# Nanobody substitutions against a beta-soluble NSF attachment protein-like target

The target is a beta-soluble NSF attachment protein-like sequence from Euteleostomi, possibly a single domain of the full protein.

Target sequence: EDACEIYARAANMFKMAKNWSAAGNAFCQAARLHMQLQNKLDSATSFVDAGNAFKKADPQEAINCLNQAIDIYTDMVSLQPRSGAGMSPQP

The site is mostly helical, running from target Leu41 to Met76. It combines nonpolar side chains, such as Leu66 and Ile70, and the aromatic Tyr73 with polar ones, including Asn52, Lys55 and Asn67.

Starting nanobody (VHH): QVQLQESGGGLVQAGGSLRLSCVASGRTYEDDGRVWFRQAPGKERKFVAAIRLERISYAESVKGRFTISRDNAKNTVHLQMNSLKPEDTAVYYCHSISVELADDYWGKGTQVTVSS

Here is the predicted structure of the unmutated complex.
Amino acid sequence: EDACEIYARAANMFKMAKNWSAAGNAFCQAARLHMQLQNKLDSATSFVDAGNAFKKADPQEAINCLNQAIDIYTDMVSLQPRSGAGMSPQP
Amino acid sequence: QVQLQESGGGLVQAGGSLRLSCVASGRTYEDDGRVWFRQAPGKERKFVAAIRLERISYAESVKGRFTISRDNAKNTVHLQMNSLKPEDTAVYYCHSISVELADDYWGKGTQVTVSS
């Protein structure tokens, strides 16, 4: 959680500095960490933010991030997975 | 530019049904992701259902009661809501994610109120 907030803060600082690629990368790292923490909705939201940051600077990365967000949304489960199981037990 | 407009909300008694629609105007693509969210007053926005091509998912709290579907000819996504409960009361938002446009869009929402 603290690492997620650090990445989100870094992403916003890069946005203010208009370093869109760095902002996009920071949002992607937040999204990956949210997934590790089993926060699927926050992960998908972070990937959307990453896509928006990459939109003009790296359209191919923007597409990749938005595809990941959609994949998460279309594989959502309302119940949280069991703690400590890692990524492979998730459907 | 894509604009989304939700409709079909209203007041309904518990056990009743409503059908929400989200019409997209502008360039849309078959592989767009479409998502319904809802937000009750003072609460965080919550996932309800999503569809992309043949992939569909639901939040556990609505599974079996809600059905998401898409009509590509009309650029419309529907949410059929059956067996409604007071806890389904919220503003329902349509979200579209376009990989072809590298962008995402939100509607303004439609109010659903379920009375006991």

Numbering is sequential along each chain and follows no antibody scheme. Each round alters the binder's best design so far, called the parent sequence. All structures and outcomes here are computed, and none has been tested experimentally.

## Round 1: S98F

Binder Ser98, in CDR3, only grazes target Leu66. Replacing it with phenylalanine is predicted to boost binding, and the variant becomes the parent sequence. The ring makes no steady contact with the target, but binder Asp103 now packs against target Lys55. The benefit may therefore be indirect, through the shape of the loop.

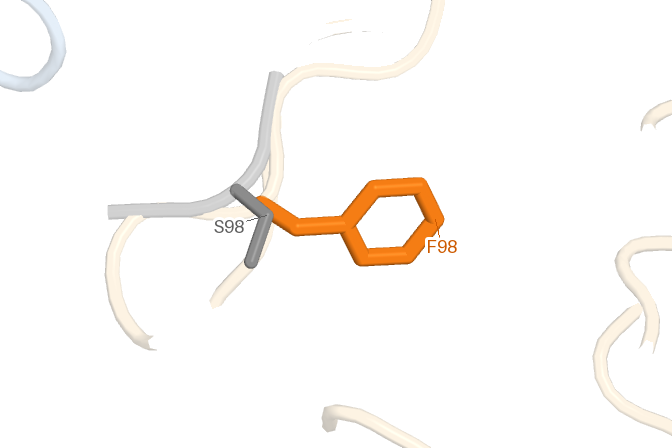
S98F, with the old binder overlaid on the new pose and no target residue near enough to draw; close-ups show old side chains in gray, new ones in orange and target residues in blue. Each close-up shows one of several predicted models, with close polar atoms joined by dashes; the text follows the consensus of the predictions, so the two can differ.

## Round 2: E30D, A102I, D103A

Binder Glu30 in CDR1 has no steady target contact. In CDR3, Ala102 lightly brushes target Lys55, Pro59, Ala62, Ile63 and Leu66, while Asp103 packs against Lys55 and forms a salt bridge with it. The variant is expected to be a stronger binder, and all three substitutions carry forward.

Ile102 packs against the whole patch that alanine only brushed, and its backbone hydrogen-bonds to target Lys55. Ala103 gives up the salt bridge, and Asp30 stays out of contact. A larger hydrophobic side chain filling this mostly nonpolar patch is a plausible explanation, though the substitutions are not tested separately here.

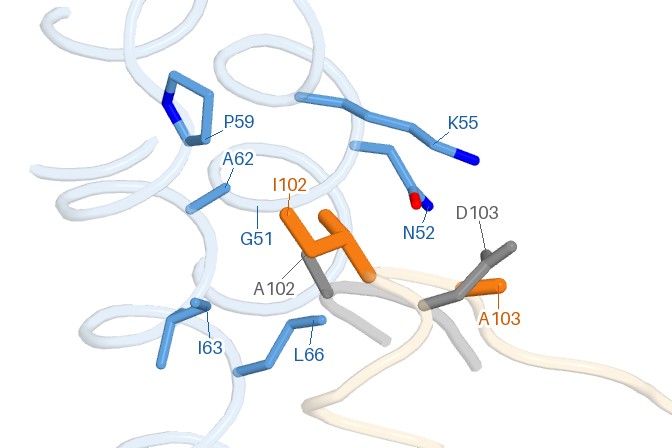
A102I and D103A near target Asn52, Lys55, Pro59, Ala62, Ile63 and Leu66.

## Round 3: G33F, R55Y, Y58M

Binder Gly33 in CDR1 just reaches target Ile70. In CDR2, Arg55 forms a salt bridge with target Asp71 and packs on Thr74, and Tyr58 skims target Met76 and Val77. Together the substitutions are predicted to diminish binding sharply and are discarded.

The nanobody adopts a different pose: Phe33 rests on target Tyr73, Thr74 and Val77, Tyr55 on Val77 and Pro81, and Met58 grazes Leu41. Added bulk at position 33, loss of the salt bridge, or both may displace it.

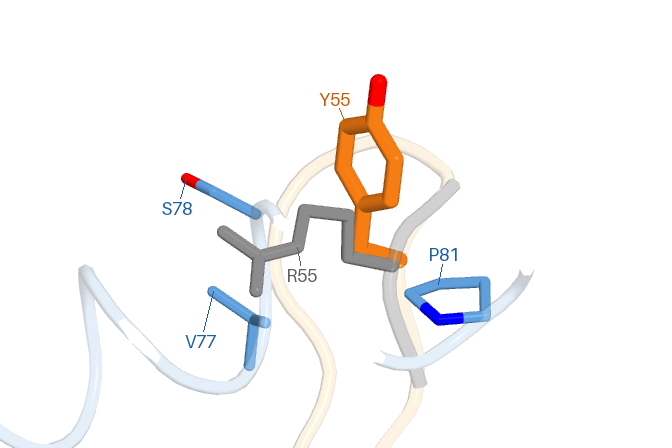
R55Y near target Val77, Ser78 and Pro81, with the old binder overlaid on the new pose.

## Round 4: Y58K, F98I

Binder Tyr58 has only glancing contact with target Met76 and Val77, as does Phe98 with target Leu66. This pair of substitutions is predicted to boost binding and joins the parent sequence. Lys58 has no steady partner and Ile98 only grazes Leu66, so the contacts do not explain the gain.

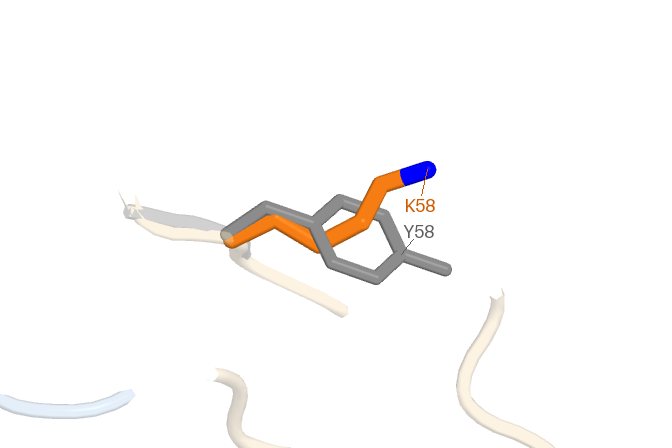
Y58K, with the old binder overlaid on the new pose and no target residue within drawing range.

## Round 5: G33V, I102D

Binder Gly33 sits at the edge of target Ile70, and Ile102 covers the patch between target Lys55 and Leu66. A much weaker binder is expected, and the parent sequence stays. No reliable pose emerges. Aspartate would bring a charge onto a largely nonpolar surface, which is probably costly, although valine could also crowd position 33.

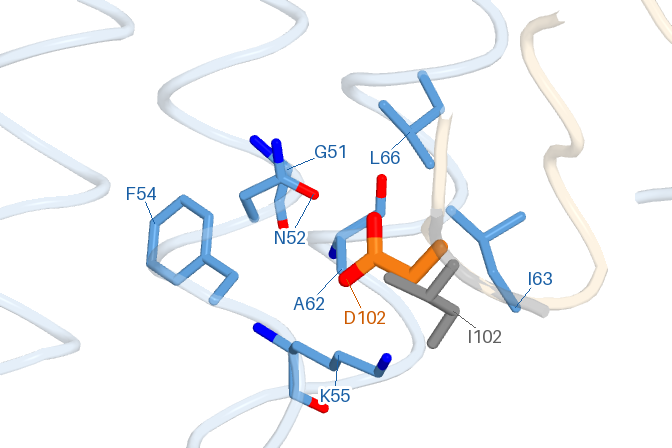
I102D near target Lys55, Ala62, Ile63 and Leu66, with the variant overlaid on the earlier pose.

## Round 6: Y29R, D31F, G33K

All three sites lie in the binder's CDR1, where Tyr29 and Asp31 have no lasting target contact and Gly33 grazes target Ile70. The set is predicted to diminish binding greatly and is dropped. The complex cannot be modelled with confidence. Since little direct contact is at stake, altered loop shape or crowding by Lys33 may be responsible.

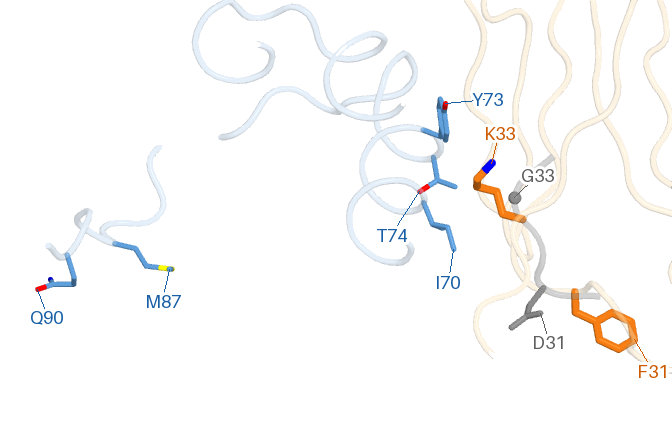
G33K and D31F with target Ile70, Tyr73, Thr74, Met87 and Gln90.

## Round 7: V99Q, D104Y

In CDR3, binder Val99 packs on target Leu66 and Asn67, while Asp104 lies against target Val48 and hydrogen-bonds to Asn52. The result is expected to be a far weaker binder and is not kept. Its pose is uncertain. Glutamine makes a nonpolar contact polar, and tyrosine replaces a compact hydrogen-bond acceptor with a large ring; either could unseat the loop.

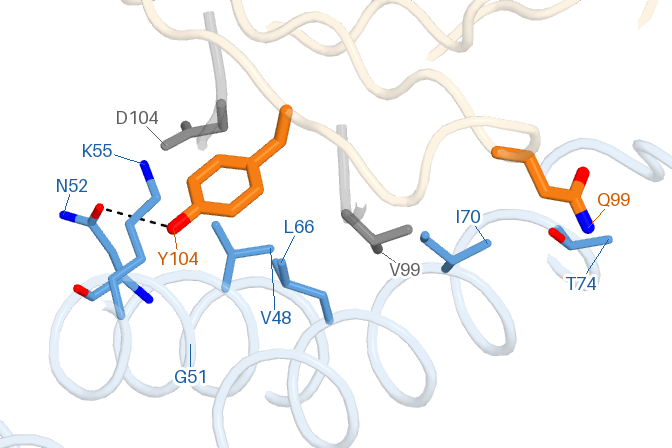
D104Y and V99Q with target Val48, Asn52, Lys55, Leu66 and Ile70.

## Round 8: R52L, D104G

Binder Arg52 in CDR2 hydrogen-bonds to target Asn67 and packs on Ile70; binder Asp104 contacts target Val48 and Asn52. Changing both is predicted to diminish binding severely, so the parent sequence is retained. There is no dependable pose. Neither replacement offers side-chain hydrogen bonding, so both target asparagines probably lose their partners.

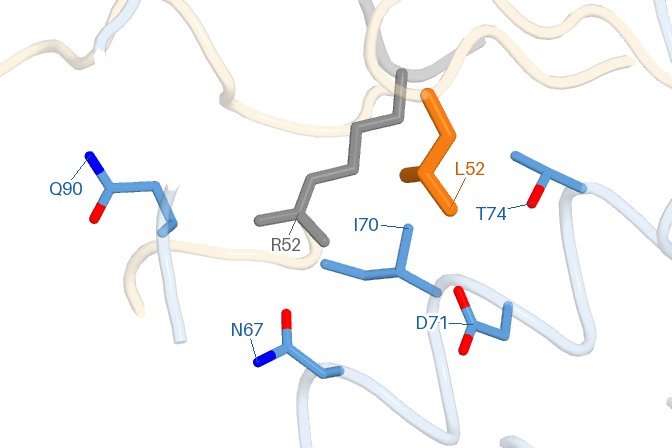
R52L near target Asn67, Ile70, Asp71 and Thr74, with the variant overlaid on the earlier pose.

## Round 9: D30E

Binder Asp30 has no steady contact with the target. Restoring the original glutamate is predicted to leave binding about the same, and Asp30 stays. Glu30 finds no partner either, which suggests that the gain in round 2 came from the CDR3 substitutions.

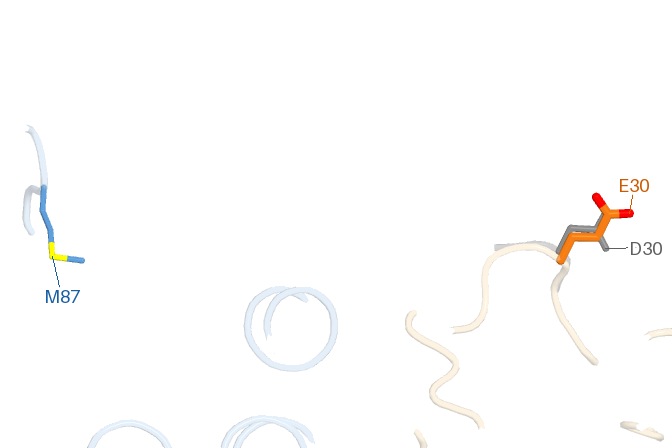
D30E with target Met87.

## Round 10: S57V

Binder Ser57 in CDR2 hydrogen-bonds to the backbone of target Tyr73 and packs on Thr74. With valine here, the nanobody is expected to be a much weaker binder, and the substitution is rejected. This change alone leaves no confident pose. Valine lacks the hydroxyl and adds a branch, so the position likely needs a polar group that fits close to the target backbone.

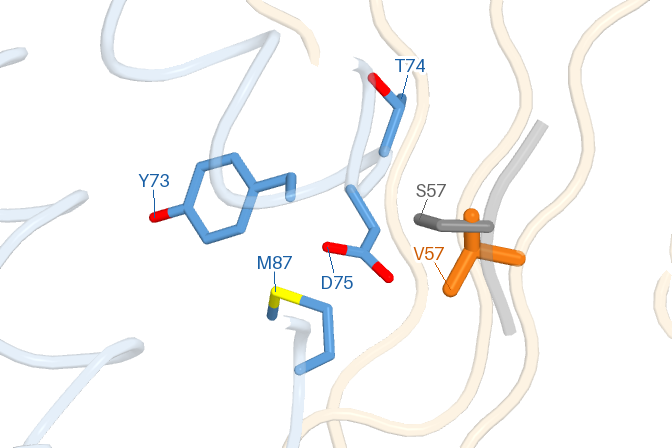
S57V with target Tyr73, Thr74 and Asp75.

## Round 11: H95E, I102D

In CDR3, binder His95 lightly touches target Tyr73, and Ile102 packs on target Lys55, Pro59, Ala62, Ile63 and Leu66. The two acidic substitutions are predicted to diminish binding steeply and are set aside. No trustworthy pose results. The shared I102D in this round and round 5 casts suspicion on a charge at that patch, but neither round isolates it.

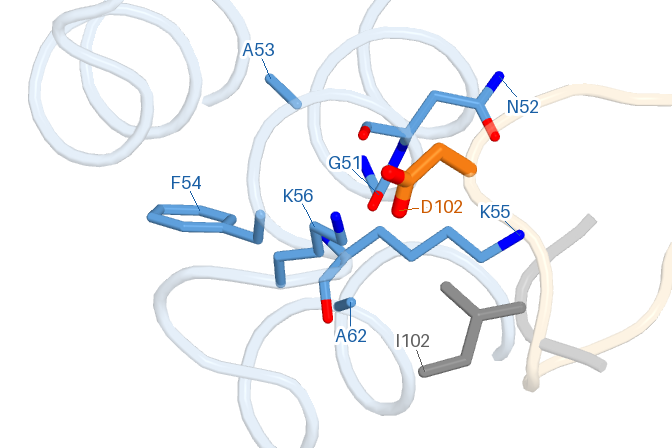
I102D near target Asn52, Phe54, Lys55 and Ala62, with the variant overlaid on the earlier pose.

## Round 12: D31Y, A50Q, I97M

Binder Asp31 has no steady partner, Ala50 in CDR2 rests on target Tyr73, and Ile97 in CDR3 packs on target Leu66, Ile70 and Tyr73. This variant is expected to be a far weaker binder and goes no further. Its placement is unresolved. Longer side chains at positions 50 and 97 may disrupt the close fit around the tyrosine ring.

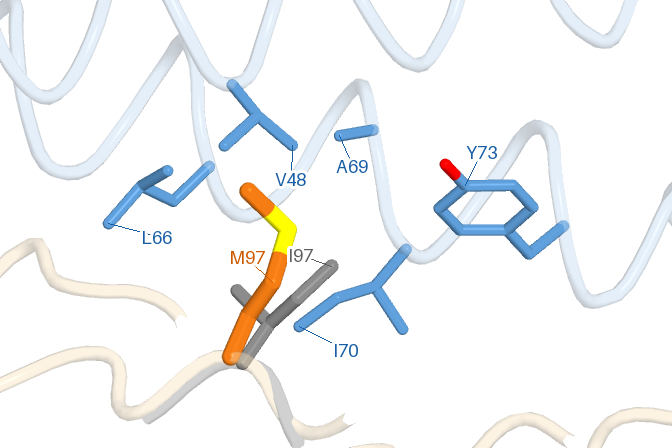
I97M near target Leu66, Ala69, Ile70 and Tyr73, with the variant overlaid on the earlier pose.

## Round 13: E54S

Binder Glu54 lies in CDR2 without a steady target contact. Serine is predicted to have little effect on binding, and the parent sequence stands. Ser54 also makes no lasting contact, so the charge here appears dispensable.

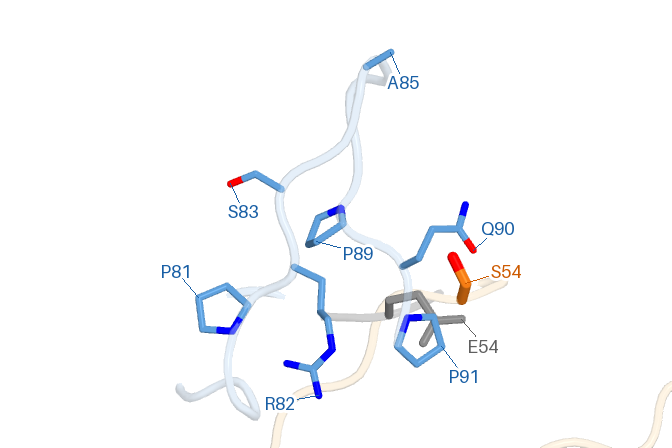
E54S with target Pro81, Arg82, Ser83 and Gln90.

## Round 14: S57N, L101R, D104S

Binder Ser57 hydrogen-bonds to the target Tyr73 backbone, Leu101 in CDR3 grazes target Lys55, and Asp104 engages target Val48 and Asn52. A weaker binder is expected, and none of the substitutions is kept.

Asn57 preserves the backbone hydrogen bond and packs on target Thr74 and Asp75, while Arg101 still only grazes Lys55. Ser104 scarcely reaches Val48 and Asn52, and binder Arg52 loses its hydrogen bond to target Asn67. The lost bonds to the two target asparagines may account for the decline.

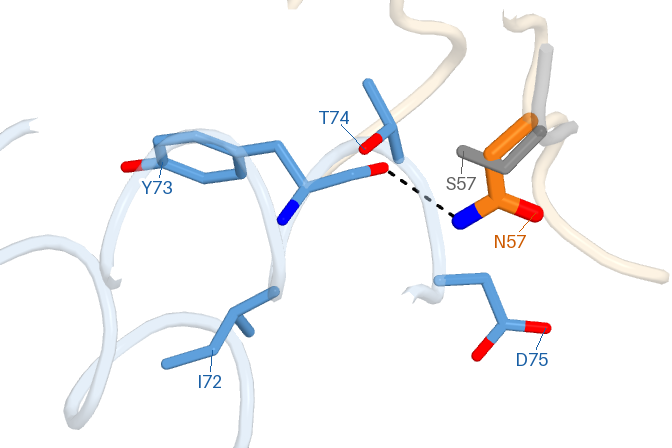
S57N with target Ile72, Tyr73, Thr74 and Asp75.

## Round 15: R52Y, I102Q

Binder Arg52 contacts target Asn67 and Ile70, and Ile102 fills the patch beside target Ala62 and Ile63. These substitutions are predicted to diminish binding heavily and are not adopted. The pose cannot be pinned down. Tyrosine may not reproduce arginine's flexible reach, and glutamine, though uncharged, may be too polar for the patch.

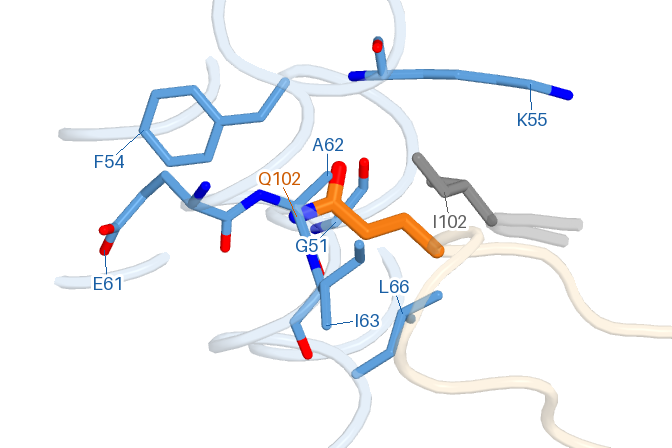
I102Q near target Lys55, Ala62, Ile63 and Leu66, with the variant overlaid on the earlier pose.

## Round 16: I56T

Binder Ile56 in CDR2 makes slight contact with target Thr74. The threonine variant is expected to be a comparable binder, so isoleucine remains. Thr56 keeps the same light touch, suggesting that this peripheral position tolerates a smaller, more polar residue.

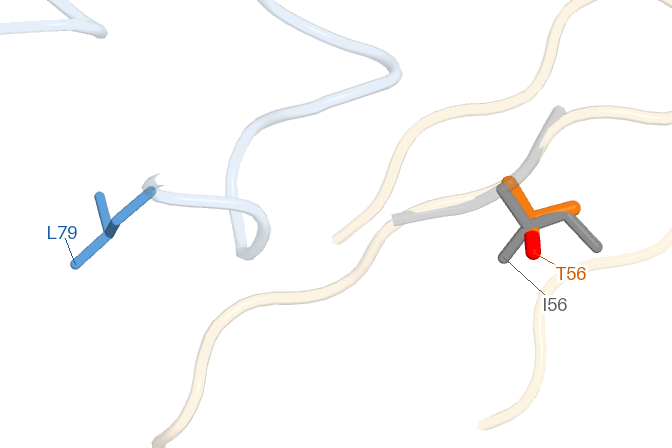
I56T with target Leu79.

## Round 17: R52F, I102L, D104K

Binder Arg52 and Asp104 hydrogen-bond to target Asn67 and Asn52, respectively, while Ile102 packs from target Lys55 to Leu66. The combination is predicted to diminish binding drastically and is discarded. No credible pose is found. Phenylalanine cannot make arginine's hydrogen bond, and lysine reverses the charge at position 104 near target Lys55. Either could mask the effect of the conservative I102L.

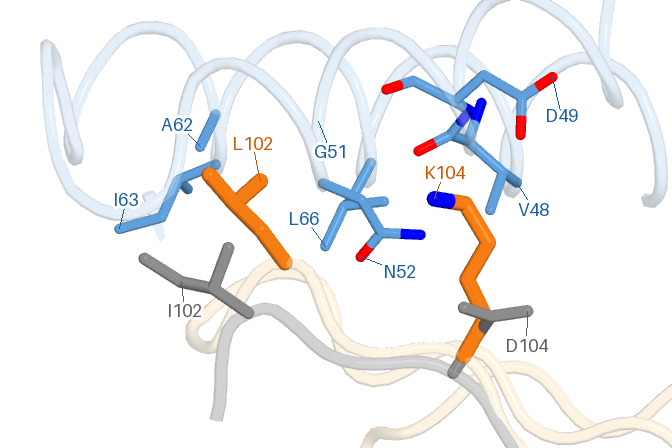
I102L and D104K near target Val48, Asn52, Ala62, Ile63 and Leu66, with the variant overlaid on the earlier pose.

## Round 18: D30E, G33A, A103E

Binder Asp30 has no steady contact, Gly33 grazes target Ile70, and Ala103 brushes target Asn52 and Leu66. The variant is expected to be a weaker binder, leaving the parent sequence in place.

Glu30 remains free, Ala33 packs on Ile70, and Glu103 forms a salt bridge with target Lys55. However, binder Arg52 loses its hydrogen bond to target Asn67, and Val99 no longer packs on target Leu66. The new contacts seem to come at the expense of more useful ones.

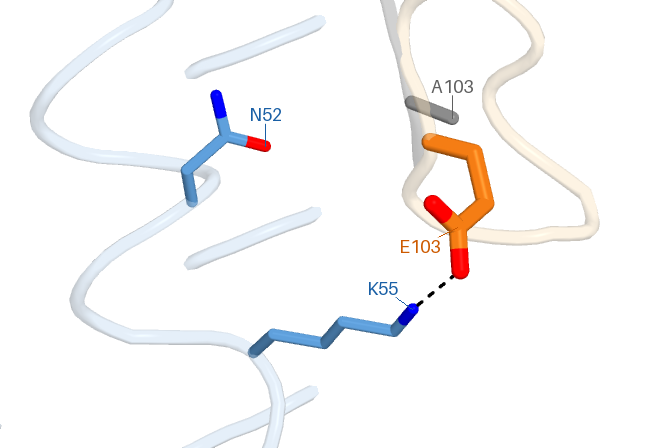
A103E with target Asn52 and Lys55.

## Round 19: D31N, A50Q

Binder Asp31 makes no steady contact, and Ala50 sits against target Tyr73. The pair is predicted to diminish binding greatly and is not carried forward. The pose is unreliable. As in round 12, glutamine may be too large for the space beside the ring, but both rounds also replace Asp31, whose loss could affect CDR1.

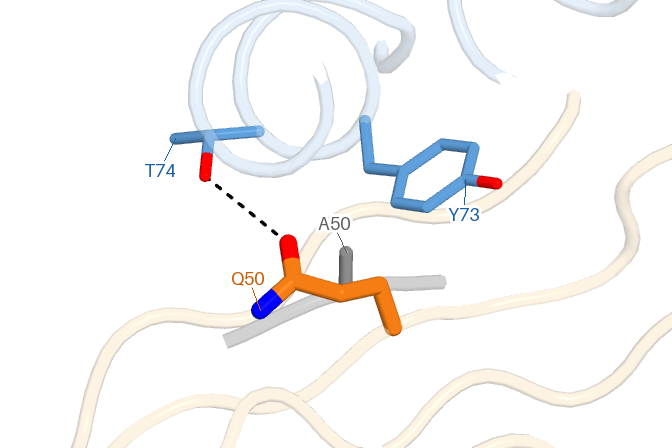
A50Q with target Tyr73 and Thr74.

## The best design and what the target wants

The best design is the parent sequence from round 4, which differs from the start by E30D, Y58K, S98I, A102I and D103A. It has a confidently modelled interface and is expected to be a much stronger binder than the starting nanobody.

Final sequence: QVQLQESGGGLVQAGGSLRLSCVASGRTYDDDGRVWFRQAPGKERKFVAAIRLERISKAESVKGRFTISRDNAKNTVHLQMNSLKPEDTAVYYCHSIIVELIADYWGKGTQVTVSS

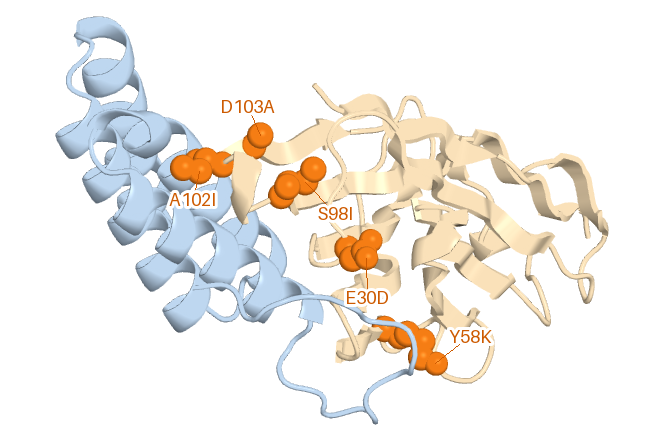
The final complex, with the target in pale blue, the binder in pale orange and side chains that differ from the start as orange spheres.

The predictions favor close nonpolar packing along the target helices. Binder Val35, Phe37, Phe47, Ala50 and Ile97 gather around target Tyr73, with Ile97 and Val99 also covering Leu66. A hydrophobic side chain at binder position 102, isoleucine in this design, fills the patch formed by target Lys55, Pro59, Ala62, Ile63 and Leu66.

Around this core, they favor specific polar pairs: binder Arg52 with target Asn67, binder Arg55 with target Asp71, binder Asp104 with target Asn52, and a small polar residue at binder position 57 against the target Tyr73 backbone. Binder positions 30, 54 and 56 tolerate the modest changes tried, and a salt bridge from position 103 appears unnecessary.

The clearest substitution to avoid is valine at binder position 57. The predictions also disfavor variants that enlarge Gly33 or Ala50, make positions 99 or 102 polar, or replace Arg52 or Asp104, though that evidence comes only from combined substitutions.